The starting design is an antibody Fv that sits against a bacterial mRNA interferase, mainly along a helix rich in acidic residues and a neighboring loop.

Target: MGVVAKRFDVFLVNLDPTIGSEIQKTRPCVIVSPDEMNRYISTVIIAPMTTRGRIYPTRVICQFQGKDGQIVIDQIRTVDKSRLVKKIGQISQEEQREVLDILAEMFAE

Starting design: VH: EVTLKESGPALVKPTQTLTLTCTFSGFSVELGQLRAGWIRQPPGKALEWLANIRGVRRKAYNPSLKNRLTISKDTSKNQVVLTMTNMDPVDTATYYCARTDSRVLRVWGQGTMVTVSS VL: DIQMTQSPSSLSASVGDRVTITCLASEDIKNWLAWYQQKPGKAPKLLIYAASNLQSGVPSRFSGSGSGTDYTLTISSLQPEDFATYYCQQDRSYPYTFGGGTKVEIK

A model of the two together, with the target as the first chain:
């Protein structure tokens, strides 16, 4: 039984490879994979969140836990559920729609 | 803050093609951030949505006008362009552009009045 | 197309009055509704987005409520600068249709 991850949940995710005694980085990420995958597959697809960097068309301006930031749709990746440290919230309904709109735009013919 | 300004002819003859330009300015107008909608308002009447653009391929048009409308962007000039063919006196209106964010029309231009008459 | 029926088409009110404007959608729009204010000779200005979220810089006397097909804009205490025409717009699906407008006039 893995952790229960639903689309648009925000998790702290361990993104570092394990390297000796180095401190591992974790960062907030949005689950973007559909719940059908999230229930039945050992991996999820995430988009990292950041407070830094340039604004690009493939990034969603967001506010999470009182901080302004970006959801980095151009850096989605698949991670094993074991990398999900804990759920820390969910993005807003407006942000959810924008994430889906940008994903559709990125992969359209 | 971003600002928008509509430009184009004030007078157009019936059957002619109208070309309107929306020019974005402000530091938040980065490459690929030209997301806009066009709205018109005939004198004394309600607002009517015409078109949205948000990416190269994400364009949407009012179906009642779709064969007459083309929306595009010119990233080198920070402009969004609306073309409307076969103008008719009923198309006399103030035309607005607006910056969209999540489909919401957050910042509007001042509008430009277009009169269609012979 | 989703039709937006706005009522009343006009109303007269005094400064200090509570004003309520209704917008009915022809189908469920899932709270994807915005309210705009337009003064004569001016461009519209966003007041409320996603049915109930107040746009930055808009006075708190403005509020939005509703769900499904029925949506309401309320001005809790009308001020002189609030005499304007108000429009709703759905942004759930194309075409993004506006309501017919409600003109709020001084009594």
């Amino acid at each position: 039984m893995g952790v229960v991850a639903k689309r648009f949940d925000v998790f702290l995710v361990n993104l570092d490879p394990t390297i000796g005694s180095e401190i591992q980085k974790t960062r907030p990420c949005v689950i973007v994979s559909p719940d059908e995958m999230n229930r039945y597959i050992s991996t999820v697809i995430i988009a990292p969140m950041t407070t830094r960097g340039r604004i690009y068309p493939t990034r969603v301006i967001c506010q999470f836990q009182g901080k302004d930031g970006q959801i980095v749709i151009d850096q989605i990746r698949t991670v094993d559920k074991s990398r999900l440290v804990k759920k820390i919230g969910q993005i807003s309904q407006e942000e959810q729609r924008e994430v889906l709109d940008i994903l559709a735009e990125m992969f359209a013919e | 803050e971003v600002t928008l300004k509509e430009s184009g002819p004030a007078l157009v003859k019936p059957t002619q093609t109208l070309t309107l330009t929306c020019t974005f300015s402000g530091f938040s107008v980065e490459l690929g951030q030209l997301r806009a909608g066009w709205i018109r308002q005939p004198p004394g009447k309600a607002l009517e949505w015409l078109a949205n653009i948000r990416g190269v391929r994400r364009k949407a048009y009012n179906p009642s006008l779709k064969n007459r409308l083309t929306i595009s962007k010119d990233t080198s000039k920070n402009q969004v362009v609306l073309t409307m063919t076969n103008m008719d006196p009923v198309d006399t209106a103030t035309y607005y552009c607006a910056r969209t964010d999540s489909r919401v029309l957050r910042v509007w231009g001042q509008g430009t009045m277009v009169t269609v008459s012979s | 197309d989703i039709q937006m029926t706005q009522s009343p088409s006009s109303l007269s009110a005094s400064v200090g009055d509570r004003v309520t404007i209704t917008c009915l959608a022809s189908e469920d729009i899932k709270n994807w509704l915005a309210w705009y204010q337009q003064k004569p000779g001016k461009a519209p200005k966003l007041l409320i987005y996603a049915a109930s979220n107040l746009q930055s810089g808009v006075p708190s006397r403005f509020s939005g409520s509703g769900s499904g097909t029925d949506y309401t804009l309320t001005i809790s205490s009308l001020q002189p600068e609030d005499f304007a025409t108000y429009y709703c717009q759905q942004d759930r699906s194309y075409p993004y249709t506006f309501g017919g407008g409600t003109k709020v006039e001084i009594k």

Numbering is sequential along each chain, and binder residues are marked heavy or light. Heavy R35, R54, R103 and R106 form salt bridges along the target helix, among E94, E98, D101 and E105. Light W32 rests against target Q93, E94 and R97, while light D91 pairs with that arginine. All structures and outcomes here are computational predictions, judged at the interface rather than measured.

## Heavy Q33L

Q: What does leucine do in place of glutamine in CDR-H1?

A: The calculation rates heavy Q33L about the same as the start, which remains the current lead. A hydrogen bond to the backbone of target Y56 gives way to packing against target P57, apparently an even trade.

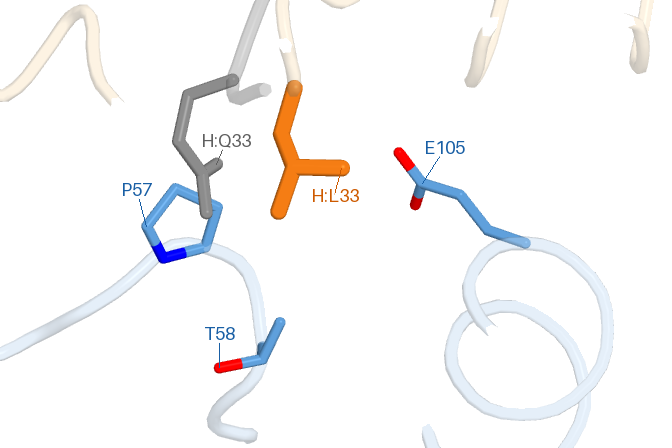
Heavy Q33L near target P57, T58 and E105, with the old binder laid onto the new pose, the old side chain gray, the new one orange and target residues blue. These views use one predicted model apiece and draw its polar contacts as dashes; the text counts only contacts that most of the models share.

## Heavy R35Y and light Y49V

Q: How does tyrosine in CDR-H1 fare alongside valine in the light framework?

A: Heavy R35Y with light Y49V is disfavored and set aside. The arginine forms a salt bridge with target E98, and the original tyrosine lies against target E94. Losing either could matter, but the variant cannot be placed reliably.

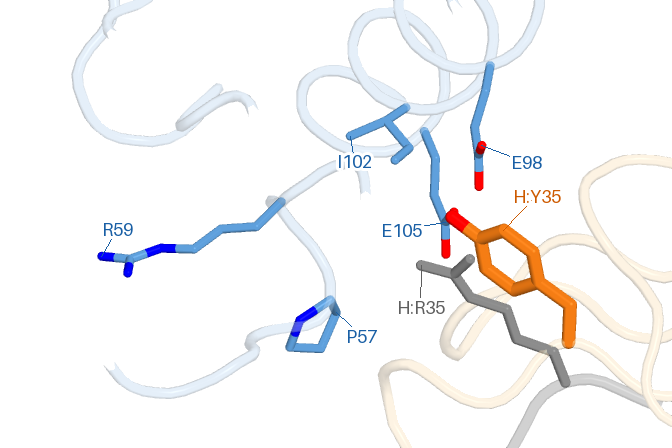
Heavy R35Y with target P57, R59, E98, I102 and E105.

## Heavy R103L

Q: Can leucine stand in for an arginine in CDR-H3?

A: The calculation strongly disfavors heavy R103L, so arginine stays. It lies against target R97, despite their like charges, and pairs with target D101. The variant's pose is uncertain, but leucine cannot form that salt bridge, a likely cost.

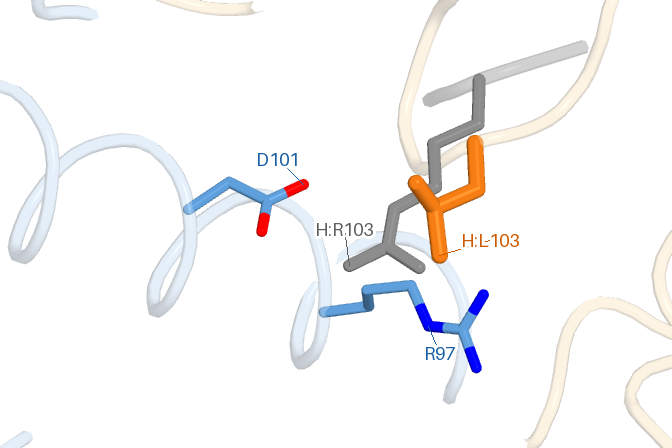
Heavy R103L with target R97 and D101.

## Heavy Q33R

Q: What if the CDR-H1 glutamine becomes arginine?

A: Heavy Q33R comes out about level with the current lead and is not kept. Arginine preserves the hydrogen bond to the backbone of target Y56, adds one to that of target R59 and touches target I55. These extra contacts bring no clear predicted benefit.

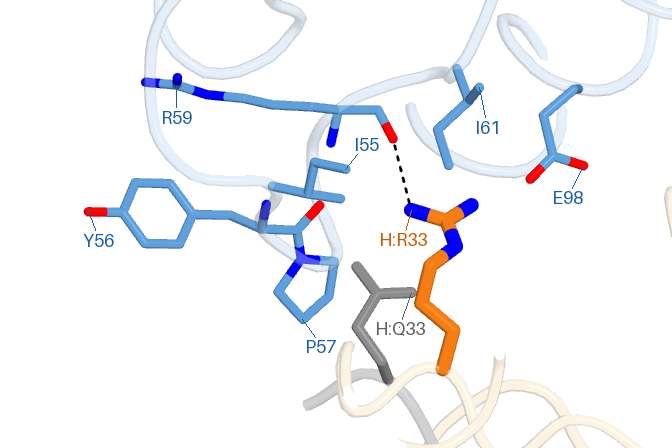
Heavy Q33R with target residues including I55, Y56 and R59.

## Heavy V56L

Q: What comes of a longer hydrophobic side chain in CDR-H2?

A: Heavy V56L is favored by the calculation and becomes the current lead. Valine has no consistent contact, whereas leucine reaches target P57, T58, E105 and M106, and its backbone hydrogen-bonds to E105. Heavy R54 also gains a salt bridge with target D101. The added length probably fills space between the target's loop and helix.

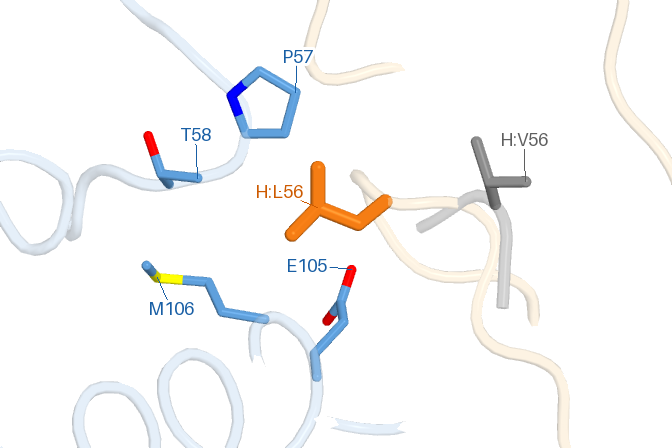
Heavy V56L with target P57, T58, E105 and M106, the old binder laid onto the new pose.

## Heavy S102V

Q: How does valine compare with serine in CDR-H3?

A: Heavy S102V is strongly disfavored, and the current lead stands. The serine's backbone hydrogen-bonds to target R97, while the variant has no dependable pose. Valine branches close to the backbone and might distort the loop, or sit poorly among charged neighbors.

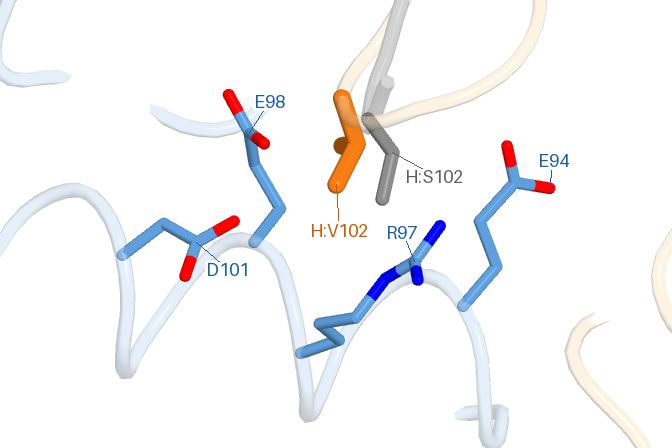
Heavy S102V laid onto the earlier design's pose, with target E94, R97, E98 and D101.

## Light K30T

Q: Does trading a CDR-L1 lysine for threonine matter?

A: The calculation is largely indifferent to light K30T, so lysine stays. Neither residue holds a lasting contact with the target. The backbone hydrogen bond from heavy L56 to target E105 disappears without evident cost.

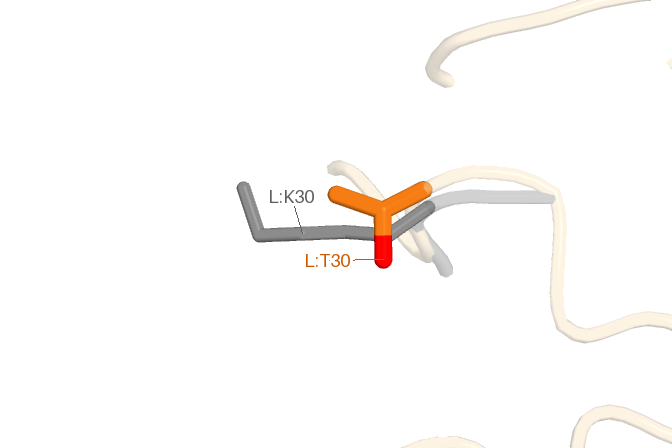
Light K30T, with no target residue close enough to be drawn.

## Heavy V104A

Q: What happens when a CDR-H3 valine shrinks to alanine?

A: Heavy V104A is heavily disfavored and dropped. Valine only grazes target R97, and the variant cannot be positioned with confidence, so contacts do not explain the result. Valine may help support the loop's shape.

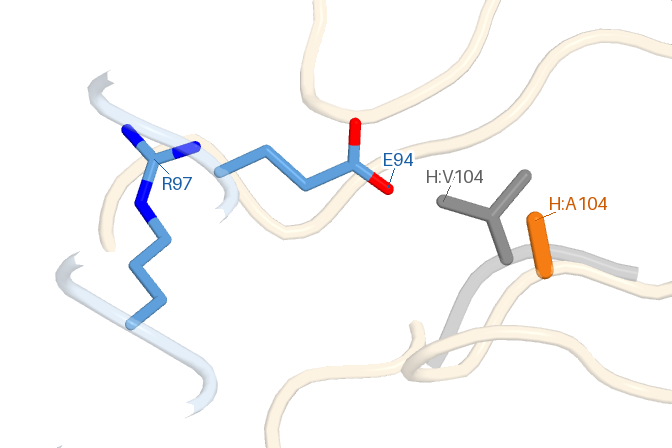
Heavy V104A with target E94 and R97.

## Heavy S102K

Q: How does lysine compare with serine in CDR-H3?

A: The calculation favors heavy S102K, which joins heavy V56L in the current lead. Lysine keeps the backbone hydrogen bond to target R97, lies along target E94, E95 and E98, and hydrogen-bonds to the backbone of target I61. Unlike valine, it is long, unbranched and positive, which plausibly suits this acidic patch.

Elsewhere, heavy L31 meets target Y56, heavy Q33 leaves target I55, and heavy L56 loses its backbone bond to target E105.

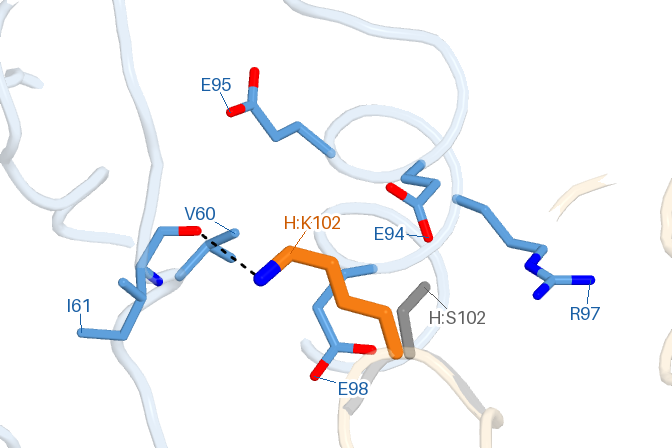
Heavy S102K with target V60, I61, E94, E95, R97 and E98.

## Heavy L31G and light W32D

Q: What do glycine in CDR-H1 and aspartate in CDR-L1 do together?

A: Heavy L31G with light W32D is strongly disfavored, and neither is kept. The leucine touches target Y56, and the tryptophan covers target Q93, E94 and R97. Aspartate would remove that broad surface and bring negative charge near E94, but with paired changes and no reliable pose, the cause is unresolved.

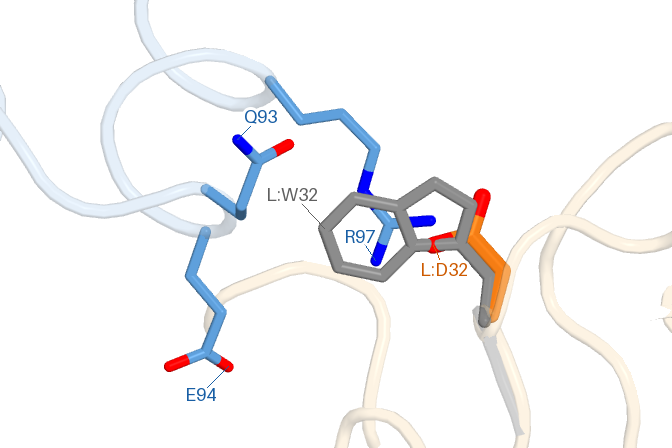
Light W32D laid onto the earlier design's pose, with target Q93, E94 and R97.

## Heavy R58A

Q: What follows from trimming a CDR-H2 arginine to alanine?

A: Heavy R58A is disfavored by a wide margin, leaving the current lead in place. Alanine still touches target E105 but loses the hydrogen bond to the backbone of target A104. Heavy L31, R54 and L56 each lose some packing, while heavy Q33 and R35 gain contacts, suggesting that the arginine helps seat the wider interface.

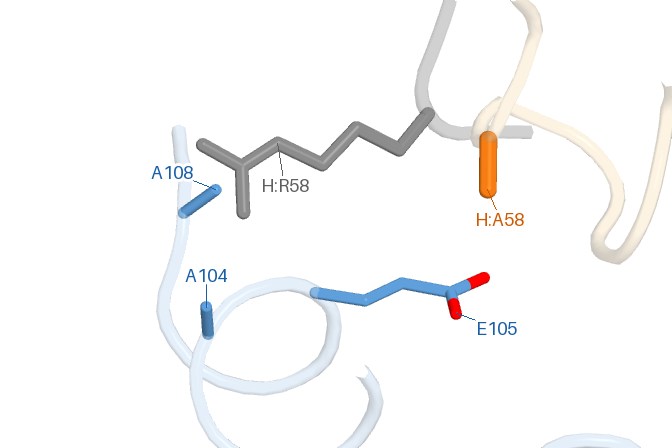
Heavy R58A with target A104, E105 and A108.

## Heavy L31T and K102S

Q: What about threonine in CDR-H1 with a return to serine in CDR-H3?

A: The calculation strongly disfavors heavy L31T with K102S, and both are dropped. Threonine loses contact with target Y56, and serine retains only the backbone bond to target R97. At target E94, the salt bridge from heavy R106 goes and a hydrogen bond from light N53 appears. The result fits the earlier preference for lysine, though either change may contribute.

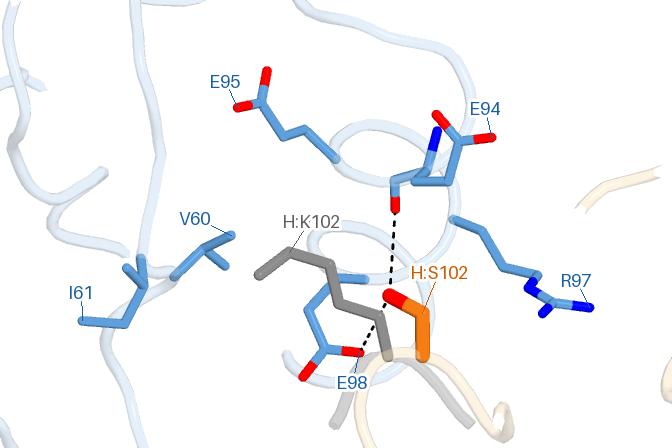
Heavy K102S with target V60, I61, E94, E95, R97 and E98.

## Heavy R35V

Q: Can valine replace the CDR-H1 arginine?

A: Heavy R35V is disfavored, so arginine stays. The salt bridge with target E98 vanishes, and valine makes no stable contact in its place. Heavy L31, R54 and L56 also lose contacts, though heavy R57 gains a bond to the backbone of target A108. Lost positive charge could explain both this result and the variant containing heavy R35Y.

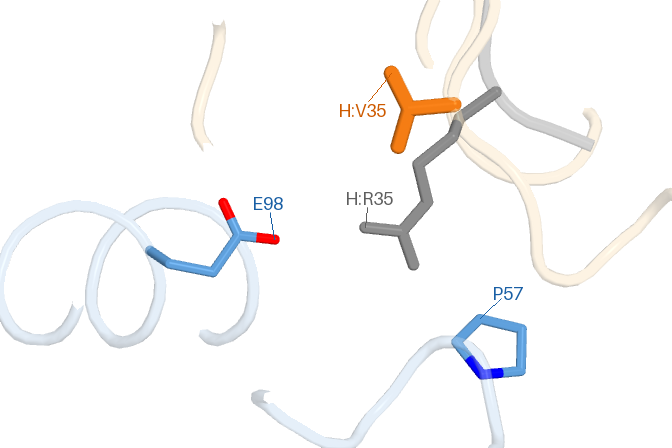
Heavy R35V with target P57 and E98.

## Heavy G55Q and A60Y

Q: What happens when two small CDR-H2 residues grow?

A: Together, heavy G55Q and A60Y are favored by the calculation and enter the current lead. Where glycine only brushes target P57, glutamine nestles against target P57 and I102 and hydrogen-bonds to E98. Tyrosine hydrogen-bonds to target E105, where alanine has no regular contact. Heavy Q33 regains target I55, and heavy L56 reaches target I102. Both new side chains appear useful, but neither is tested alone.

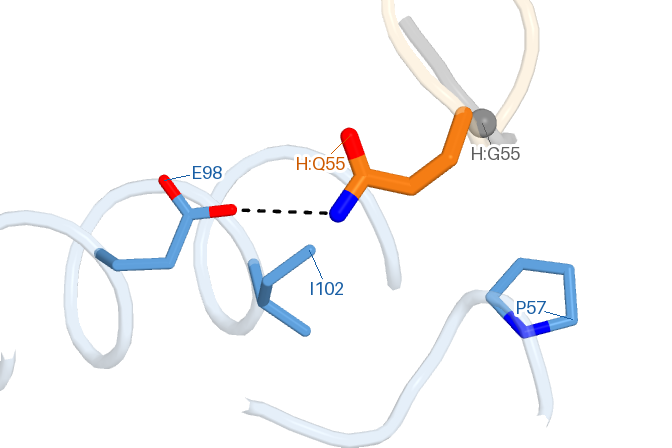
Heavy G55Q with target P57, E98 and I102.

## Heavy R103K

Q: Can lysine stand in for an arginine in CDR-H3?

A: The calculation disfavors heavy R103K, and the current lead holds. Lysine keeps both the packing against target R97 and the salt bridge with target D101, so the contacts do not explain the difference. Arginine's flat guanidinium group, which leucine also lacks, may fit better here.

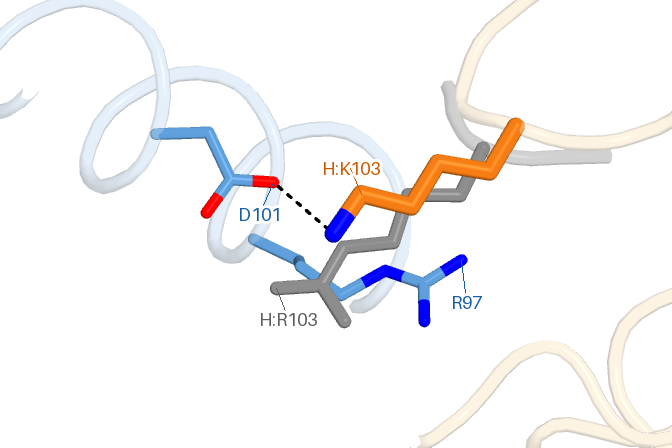
Heavy R103K with target R97 and D101.

## Heavy R54D

Q: What does reversing a charge in CDR-H2 do?

A: Heavy R54D is strongly disfavored and not kept. Arginine forms salt bridges with target E98, D101 and E105, whereas aspartate loses them and puts a negative charge beside E105. Heavy L56 also leaves target I102. A salt bridge from heavy R35 to target E98 and backbone bonds from heavy L56 and R57 to target E105 appear, but seemingly cannot compensate.

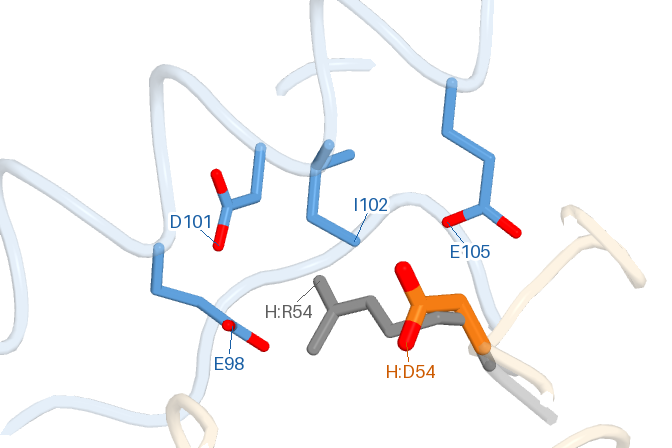
Heavy R54D with target E98, D101, I102 and E105.

## What this target wants

The best design carries heavy G55Q, V56L, A60Y and S102K, and the calculation strongly favors it over the start, with a confidently predicted interface.

Final design: VH: EVTLKESGPALVKPTQTLTLTCTFSGFSVELGQLRAGWIRQPPGKALEWLANIRQLRRKYYNPSLKNRLTISKDTSKNQVVLTMTNMDPVDTATYYCARTDKRVLRVWGQGTMVTVSS VL: DIQMTQSPSSLSASVGDRVTITCLASEDIKNWLAWYQQKPGKAPKLLIYAASNLQSGVPSRFSGSGSGTDYTLTISSLQPEDFATYYCQQDRSYPYTFGGGTKVEIK

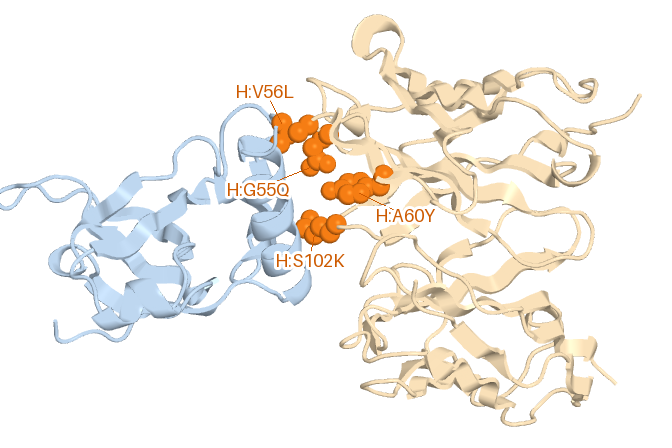
The final complex, with the target pale blue, the binder pale orange and side chains that differ from the start as orange spheres.

The predictions favor long, positive side chains along the acidic helix: arginine at heavy 54 and 103, and lysine at heavy 102. Arginine is also preferred at heavy 58 and 35, although the latter's salt bridge is absent from the final model. Between the target's loop and helix, they favor leucine at heavy 56, along with the hydrogen-bonding combination of heavy Q55 and Y60. Light W32, Y49 and D91 and heavy R106 complete the interface around target E94 and R97, though none is changed alone.

The predictions argue against an acid at heavy 54, valine at heavy 102, alanine at heavy 58 or 104, and even a conservative lysine at heavy 103. Complementary charge appears to work best here when the side chain also has a suitable reach and shape.